# An antibody Fv against Cx9C motif-containing protein 4

The target was mitochondrial Cx9C motif-containing protein 4 of Ophiocordyceps australis, or possibly one domain of it: MTKDSPRSDVDAQPPCHPRACAIQNCLVSNNYNEAKCQAAVRALYDCCDAFYERYGNDASTPSCPMASLLQLKMRQLNKQN

The starting binder was an antibody Fv: VH: EVQLVESGGGLVQPGGSLRLSCATSGYTLNEWYLHWVRQAPGKGLEWVASIFTPVEAANYNQRFKGRFTISLDKSKRTAYLQMNSLRAEDTAVYYCASEDRDGESYWGQGTLVTVSS VL: DIQMTQSPSSLSASVGDRVTITCRASQSDDDDDDDLVHWYQQKPGKAPKVLISYASYLQSGVPSRFSGSGSGTDFTLTISSLQPEDFATYYCQHESFFSVTFGQGTKVEIK

Structure prediction before any mutation:
């Protein structure tokens, strides 16, 4: 597949920015129906997880919550699994 | 120290417009969300709008859709709430609040909007 | 859309009492389990102040007599020994990535 996974956007500038943009695009495309955009939120957090995995928890990007907050939000989001 | 200061409130007639400002200081790179929350006299807190700062994605309480617009000017470190077609029931104190990427929450002291003939 | 219902709407208690305020989240169409709930204190004429984040995380500078618990749809704020400065209105708030919903508030009056 030529489309990159959300995790490959750790190399974007700023890191994970395309995943944040995808949330905005999803909202616009779906008339701000938030339920249709949960996958875009998961994709951002997946990218953020990969970002901290690669660069360490002391790194930062404006597109991501800090590492400890990210883990809390991912655990809450992942209870559905 | 992070500070948020609202301004632009005042007396306005029904049908009028008003733009509120929320000046932020203390840092610019740690912002995550900015919200407008209002409180009518003697009533509870009501969410008005939010902006997700990395891409300036806005969302609204549906009660205000089409009348109120949130925006952000990162170069001025200021958020705005444009309020149109104001009604008496829009009389409230309007707060701005922010959440940073560490999960810390900051609130301004509010600005009063009075909509009266 | 999630709605938050607080109980009671108001209460009156003496200094030293244990006070419990509850908040119930409605189930949304999303069936989303990111029920991120926060508790706020608001004193007359002042902006709200966050006390508890994410159901149970006590915010910096908040006295340890405040605690929070709950998950799913039922959440509780507890004040273990009410103090005169705890006269205020308390709000729960649900957060999702896209929106915010406040409960209607619980007014705590101290004798």
């Amino acid at each position: 597949m030529t489309k990159d996974s959300p995790r490959s956007d750790v190399d974007a500038q700023p890191p994970c920015h395309p995943r944040a943009c995808a949330i905005q695009n999803c909202l616009v495309s779906n008339n701000y129906n938030e339920a249709k955009c949960q996958a875009a939120v998961r994709a951002l957090y997946d990218c953020c997880d990969a970002f901290y995995e690669r660069y360490g928890n002391d790194a930062s990007t404006p597109s991501c919550p800090m590492a400890s907050l990210l883990q809390l939000k991912m655990r809450q989001l992942n209870k559905q699994n | 120290e992070v500070q948020l200061v609202e301004s632009g409130g005042g007396l306005v007639q029904p049908g009028g417009s008003l733009r509120l400002s929320c000046a932020t200081s203390g840092y610019t790179l740690n912002e995550w969300y900015l919200h407008w929350v209002r409180q009518a006299p003697g009533k509870g807190l009501e969410w008005v709008a939010s902006i997700f700062t990395p891409v300036e994605a806005a969302n609204y309480n549906q009660r205000f859709k089409g009348r109120f617009t949130i925006s952000l000017d990162k170069s001025k470190r200021t958020a705005y709430l444009q309020m149109n077609s104001l009604r008496a029931e829009d009389t409230a104190v309007y707060y701005c609040a922010s959440e940073d990427r560490d999960g810390e929450s900051y609130w301004g002291q509010g600005t009063l909007v009075t909509v009266s003939s | 859309d999630i709605q938050m219902t607080q109980s009671p709407s108001s209460l009156s208690a003496s200094v030293g009492d244990r006070v419990t305020i509850t908040c119930r989240a409605s189930q949304s169409d999303d069936d989303d389990d990111d029920d991120l709930v926060h508790w706020y204190q608001q004193k007359p004429g002042k902006a709200p102040k966050v006390l508890i984040s994410y159901a149970s995380y006590l915010q910096s500078g908040v006295p340890s007599r405040f605690s929070g618990s709950g998950s799913g749809t039922d959440f509780t704020l507890t004040i273990s020994s009410l103090q005169p400065e705890d006269f205020a209105t308390y709000y729960c708030q649900h957060e999702s990535f896209f929106s915010v919903t406040f409960g209607q508030g619980t007014k705590v009056e101290i004798k």

The site comprised target helices bearing Ala20 to Leu27, Glu34 to Tyr45 and Leu69 to Gln80, together with the loop from Ser60 to Met66. Binder residues are marked HC (heavy chain) or LC (light chain), and numbering is sequential along each chain. All structures and outcomes were predictions, unsupported by experimental measurement. Each round modified the parent sequence, meaning the best design up to that point.

## CDR-H2 and the third loop of each chain

Round 1 put phenylalanine in place of HC Val55, in CDR-H2, and predicted affinity fell sharply. The valine had rested against target Ala20 and Cys21, whereas the variant could not be placed on the target with confidence. A compact side chain lying against a helix probably left little room for an aromatic ring.

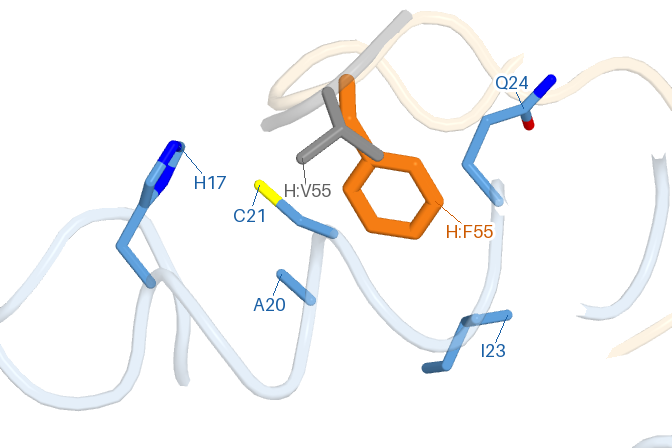
Phenylalanine (new, orange) in place of HC Val55 (old, gray), with target His17, Ala20, Cys21, Ile23 and Gln24 in blue. Each close-up shows one of several predicted models, with close polar atoms joined by dashes; the description keeps to bonds found in a majority of the models.

In round 2, methionine in place of HC Gly103, in CDR-H3, was predicted to destabilize the complex. Glycine had only grazed target Leu69, while methionine packed against both Ser68 and Leu69. However, HC Arg101 lost its packing with target Met66, and LC Phe97 with target Leu44. The added bulk may have disturbed interactions worth more than those it supplied.

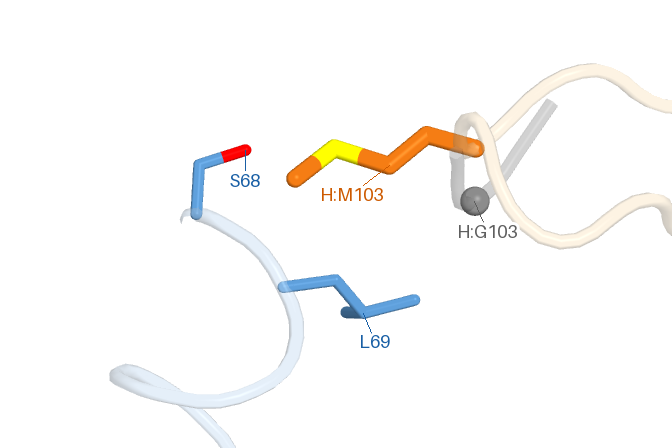
Methionine in place of HC Gly103, with target Ser68 and Leu69.

Histidine in place of LC Ser99, in CDR-L3, left predicted binding essentially unchanged in round 3. The ring lay against target Glu34, which serine had scarcely reached, and LC Asp33 gained contact with target Leu77, but LC Phe97 lost target Tyr45. These changes may have offset one another, and serine was retained.

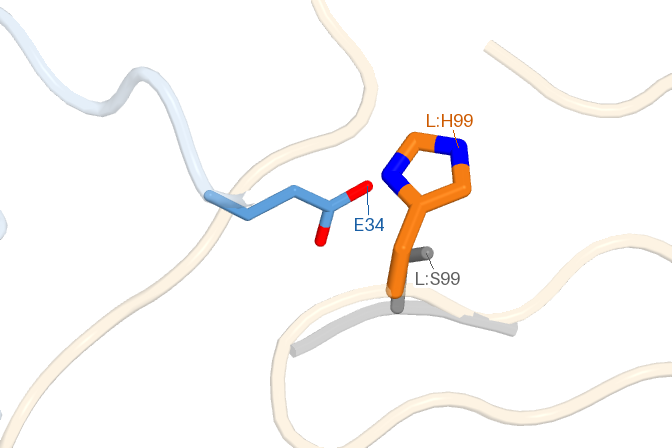
Histidine in place of LC Ser99, with target Glu34.

Round 4 introduced proline in place of HC Ala57, in CDR-H2, and the variant ranked far lower. Alanine had sat against target Gln24; with proline, no reliable binding arrangement emerged. Proline restricts backbone angles and lacks an amide hydrogen, so it may have distorted the loop. The starting design remained the parent sequence.

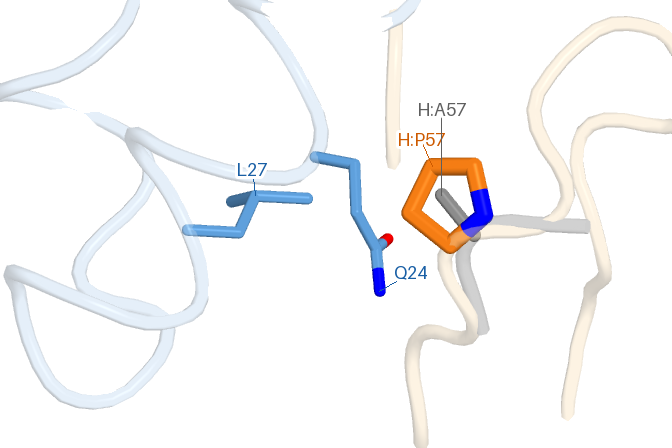
Proline in place of HC Ala57, superimposed on the parent's pose, with target Gln24 and Leu27.

## Around the target loop and the helix that follows it

Round 5 combined glutamate in place of HC Asp102, in CDR-H3, with two CDR-L1 substitutions, glycine in place of LC Asp32 and phenylalanine in place of LC Leu36. Predicted affinity rose, and all three entered the parent sequence. HC Glu102 packed against target Met66 as aspartate had. LC Asp32 had brushed target Gln38, Leu77 and Gln80, of which glycine still brushed Gln80. LC Phe36 kept leucine's contact with target Gln76 and added Lys73. An aromatic face can cover the aliphatic stems of such polar residues, but no single substitution could be credited with the gain.

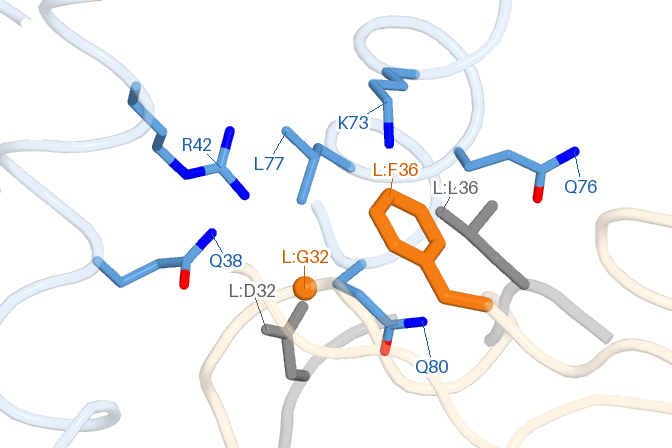
Glycine in place of LC Asp32 and phenylalanine in place of LC Leu36, with target Gln38, Arg42, Lys73, Gln76, Leu77 and Gln80.

With tyrosine in place of LC Asp33, also in CDR-L1, the round 6 variant ranked level with the parent sequence and was not kept. Aspartate had made marginal contact with target Leu77, and tyrosine found no persistent partner, suggesting that this position lay at the rim of the interface.

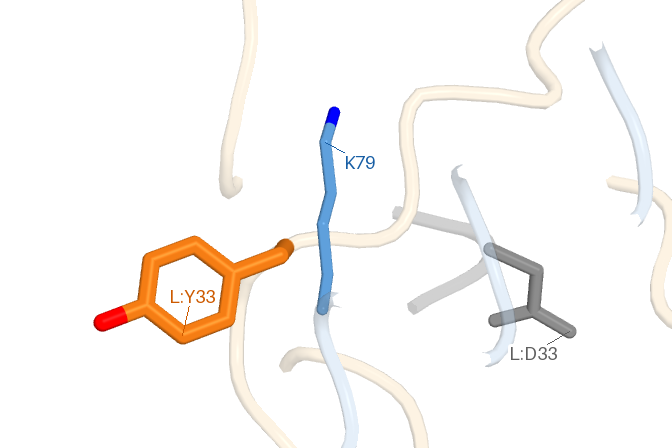
Tyrosine in place of LC Asp33, with target Lys79 and the parent superimposed on the new pose.

In round 7, tyrosine in place of HC Trp32, in CDR-H1, was predicted to stabilize the complex and was carried forward. Tyrosine preserved the packing against target Ser63, Cys64 and Pro65 and added a hydrogen bond to the Ser63 backbone. Loops often leave backbone groups available for bonding, so a ring tipped with a hydroxyl plausibly suited this surface better than the larger indole.

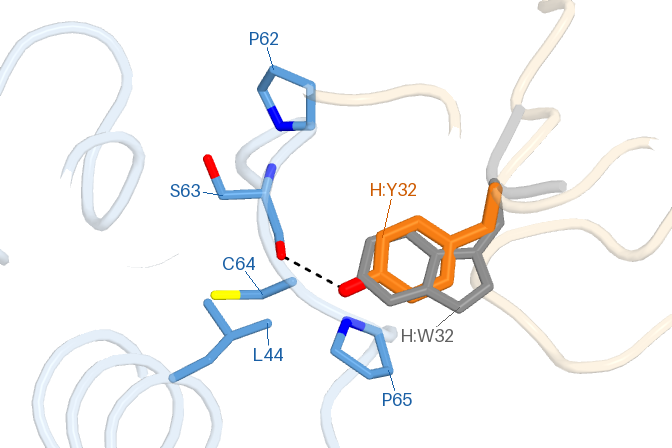
Tyrosine in place of HC Trp32, with target Leu44, Pro62, Ser63, Cys64 and Pro65.

## CDR-L3, CDR-H2 and the surrounding loops

Round 8 put leucine in place of LC Phe98, in CDR-L3; predicted binding was stronger, and the variant became the parent sequence. Phenylalanine had packed against target Ile23, Leu27, Glu34 and Val41, whereas leucine kept only the hydrogen bond from its backbone to Glu34. LC Phe97 gained a backbone hydrogen bond to that glutamate but lost contact with target Leu44, and LC Ser96 lost its bond to target Glu34. The smaller side chain may have let the loop settle differently, although the contacts, mostly losses, did not readily explain the improvement.

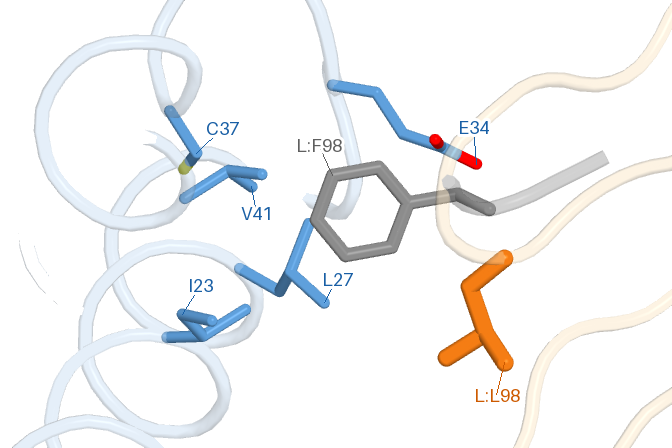
Leucine in place of LC Phe98, with target Ile23, Leu27, Glu34, Cys37 and Val41.

Serine in place of HC Glu56, in CDR-H2, made no appreciable difference to predicted affinity in round 9. Glutamate had no lasting contact with the target, and serine merely skimmed target Gln24. The charge here appeared to matter little, and glutamate stayed.

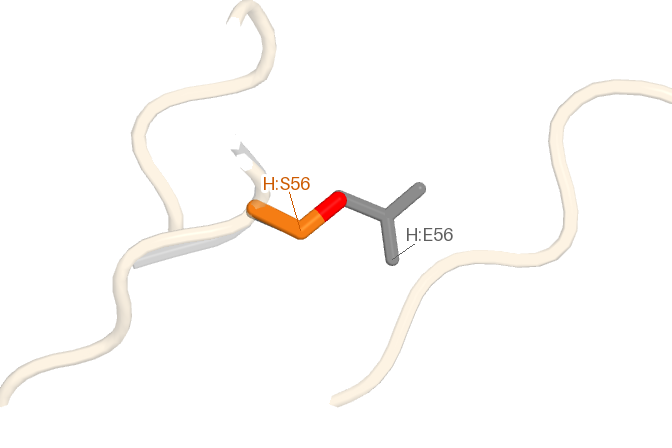
Serine in place of HC Glu56, with no target residue near enough to be drawn.

Round 10 brought together leucine in place of HC Phe52 (CDR-H2), asparagine in place of LC Tyr57 (CDR-L2) and threonine in place of LC Ser99 (CDR-L3). The combination was expected to reduce affinity greatly and was discarded. HC Leu52 lacked phenylalanine's faint contacts with target Ala20 and Leu44. LC Tyr57 had packed against target Leu72 and hydrogen-bonded to Arg75, but the shorter asparagine hardly reached Leu72 and lost the bond. LC Thr99 preserved the hydrogen bonds that serine by then made to target Glu34.

Elsewhere, HC Arg101 lost bonds to target Ser60 and the Cys64 backbone, and HC Asn59 parted from target Tyr32, while HC Pro54, LC Ser96 and LC Phe97 gained contacts. Removal of the aromatic rings was a plausible cause, but none of these substitutions was tested alone.

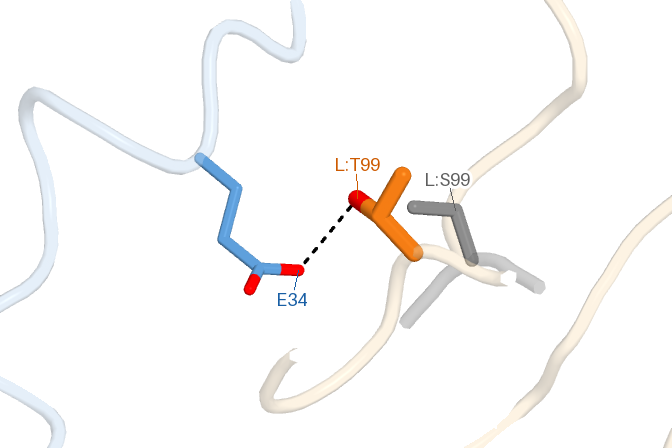
Threonine in place of LC Ser99, with target Glu34.

In round 11, valine in place of HC Pro54 (CDR-H2), leucine in place of HC Arg101 (CDR-H3) and glutamine in place of LC Phe97 (CDR-L3) made predicted binding much weaker, and none was kept. Arginine had hydrogen-bonded to target Ser60 and the backbones of Thr61 and Cys64, paired its own backbone with that of Met66, and packed along the loop. Leucine, whose side chain cannot form hydrogen bonds, retained only packing against Met66. HC Val54 met target Pro62 where proline had met Ser63.

LC Gln97 gave up target Ile23 but gained packing with Tyr45 and Leu77 and hydrogen bonds to Tyr45, Gln76 and the Lys73 backbone. The binder also shifted, forming other new contacts while HC Tyr32 lost its hold on target Ser63. The loss of the arginine network may have outweighed these gains, though its share could not be isolated.

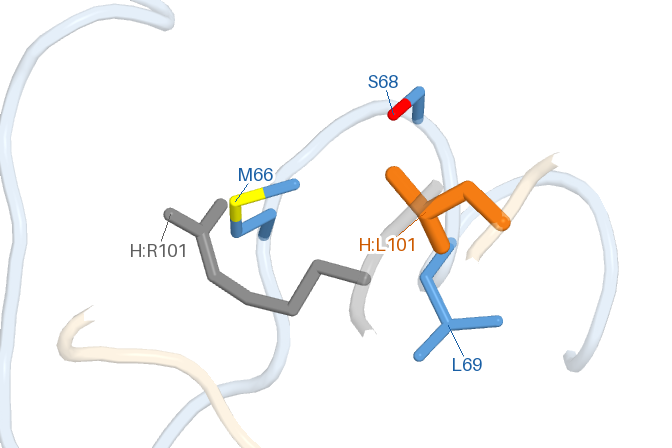
Leucine in place of HC Arg101, with target Met66, Ser68 and Leu69 and the parent superimposed on the new pose.

Proline in place of HC Ala58, in round 12, was predicted to destabilize the complex severely and was dropped. This CDR-H2 alanine had only a glancing contact with target Tyr32, yet the variant yielded no trustworthy placement on the target. As at HC position 57, an effect on the backbone seemed likelier than the loss of a side-chain contact.

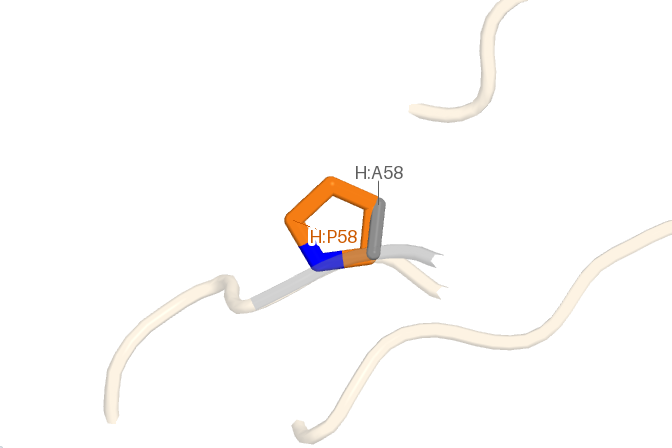
Proline in place of HC Ala58, superimposed on the parent's pose, with no target residue near enough to be drawn.

Round 13 tested glutamate in place of LC Ser96, in CDR-L3, and predicted affinity held steady. Serine had lightly touched target Glu34, and the substitution brought a like charge close to it. Any repulsion was apparently small or compensated, and the parent sequence stood.

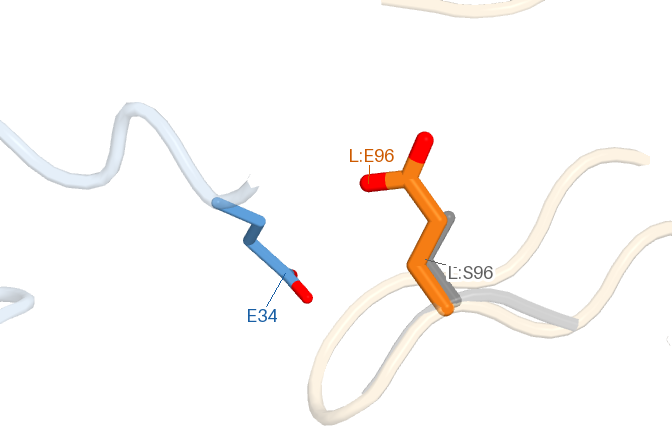
Glutamate in place of LC Ser96, with target Glu34.

## The acidic stretch of CDR-L1

In round 14, glutamate in place of LC Asp34 ranked about equal to the parent sequence and was not adopted. The longer side chain grazed target Gln76 as well as Gln80, and LC Ser96 regained its bond to target Glu34. Meanwhile LC Asp35 lost a salt bridge with target Lys79, LC Phe36 its packing with target Leu77, and LC Tyr54 a hydrogen bond to target Lys73. Those interactions therefore seemed dispensable or replaceable.

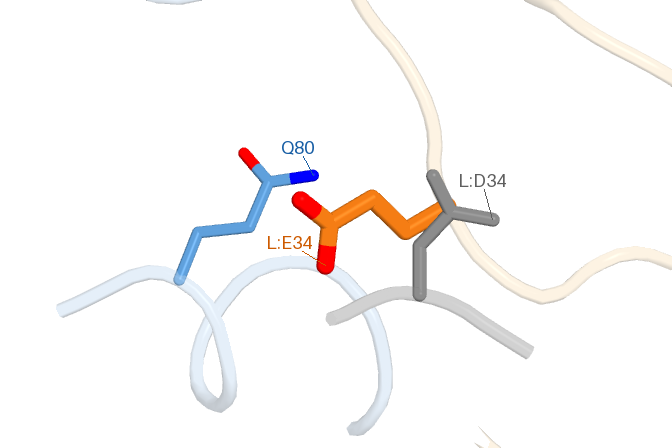
Glutamate in place of LC Asp34, with target Gln80.

Lysine in place of LC Asp33 was expected neither to enhance nor to reduce affinity in round 15, and aspartate remained. It had been in slight contact with target Lys79 and Gln80, and lysine brushed only Gln80. Tolerance of a reversed charge, as of tyrosine earlier, fitted a peripheral position.

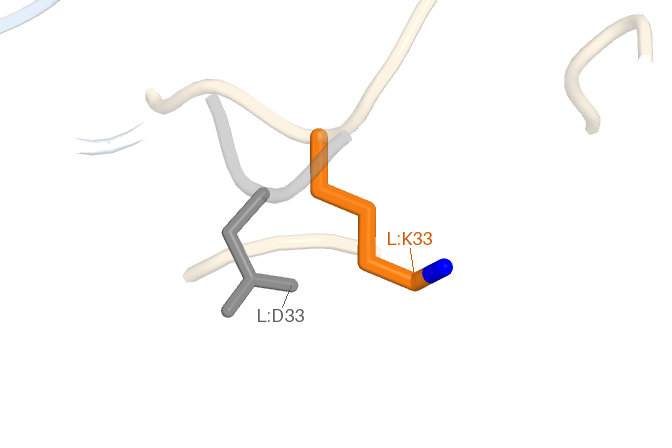
Lysine in place of LC Asp33, with no target residue near enough to be drawn.

## The interface as a whole

The best design was that of round 8, which ranked far higher than the start and had a confidently predicted interface. It carried HC Tyr32 and Glu102 together with LC Gly32, Phe36 and Leu98.

Its sequence was: VH: EVQLVESGGGLVQPGGSLRLSCATSGYTLNEYYLHWVRQAPGKGLEWVASIFTPVEAANYNQRFKGRFTISLDKSKRTAYLQMNSLRAEDTAVYYCASEDREGESYWGQGTLVTVSS VL: DIQMTQSPSSLSASVGDRVTITCRASQSDDDGDDDFVHWYQQKPGKAPKVLISYASYLQSGVPSRFSGSGSGTDFTLTISSLQPEDFATYYCQHESFLSVTFGQGTKVEIK

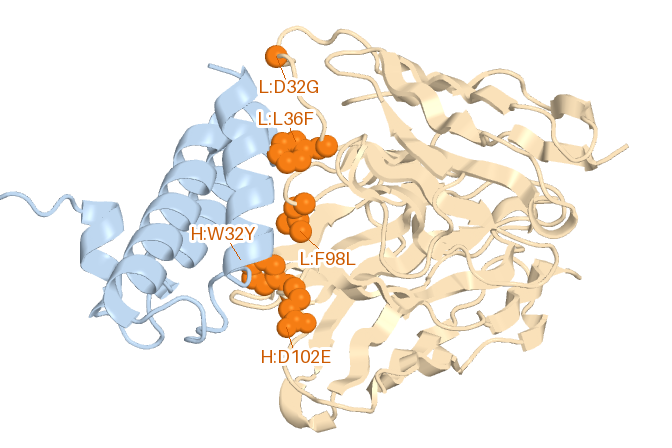
The final complex, with the target in pale blue, the binder in pale orange and side chains that differ from the start as orange spheres.

At the target loop, the predictions favored side chains that both packed and bonded to backbone, namely tyrosine at HC 32 and arginine at HC 101, although the arginine was replaced only in combination. Along the following helix, the favored design set aromatic LC Phe36, Tyr54 and Tyr57 against target leucines and paired LC Glu95 and Asp35 with target Lys73 and Lys79, respectively. In CDR-L3, LC Phe97 covered target Ile23 and Val41, leucine was preferred to phenylalanine at LC 98, and the backbone of LC 97 to 99 bonded to target Glu34. Compact HC Val55 and Ala57 fitted against the target helix from Ala20 to Gln24.

The single substitutions tried at HC 56 and LC 33, 34, 96 and 99 offered no predicted advantage. The predictions disfavored phenylalanine at HC 55, methionine at HC 103, proline at HC 57 or 58, and the combinations that removed LC Tyr57 or HC Arg101.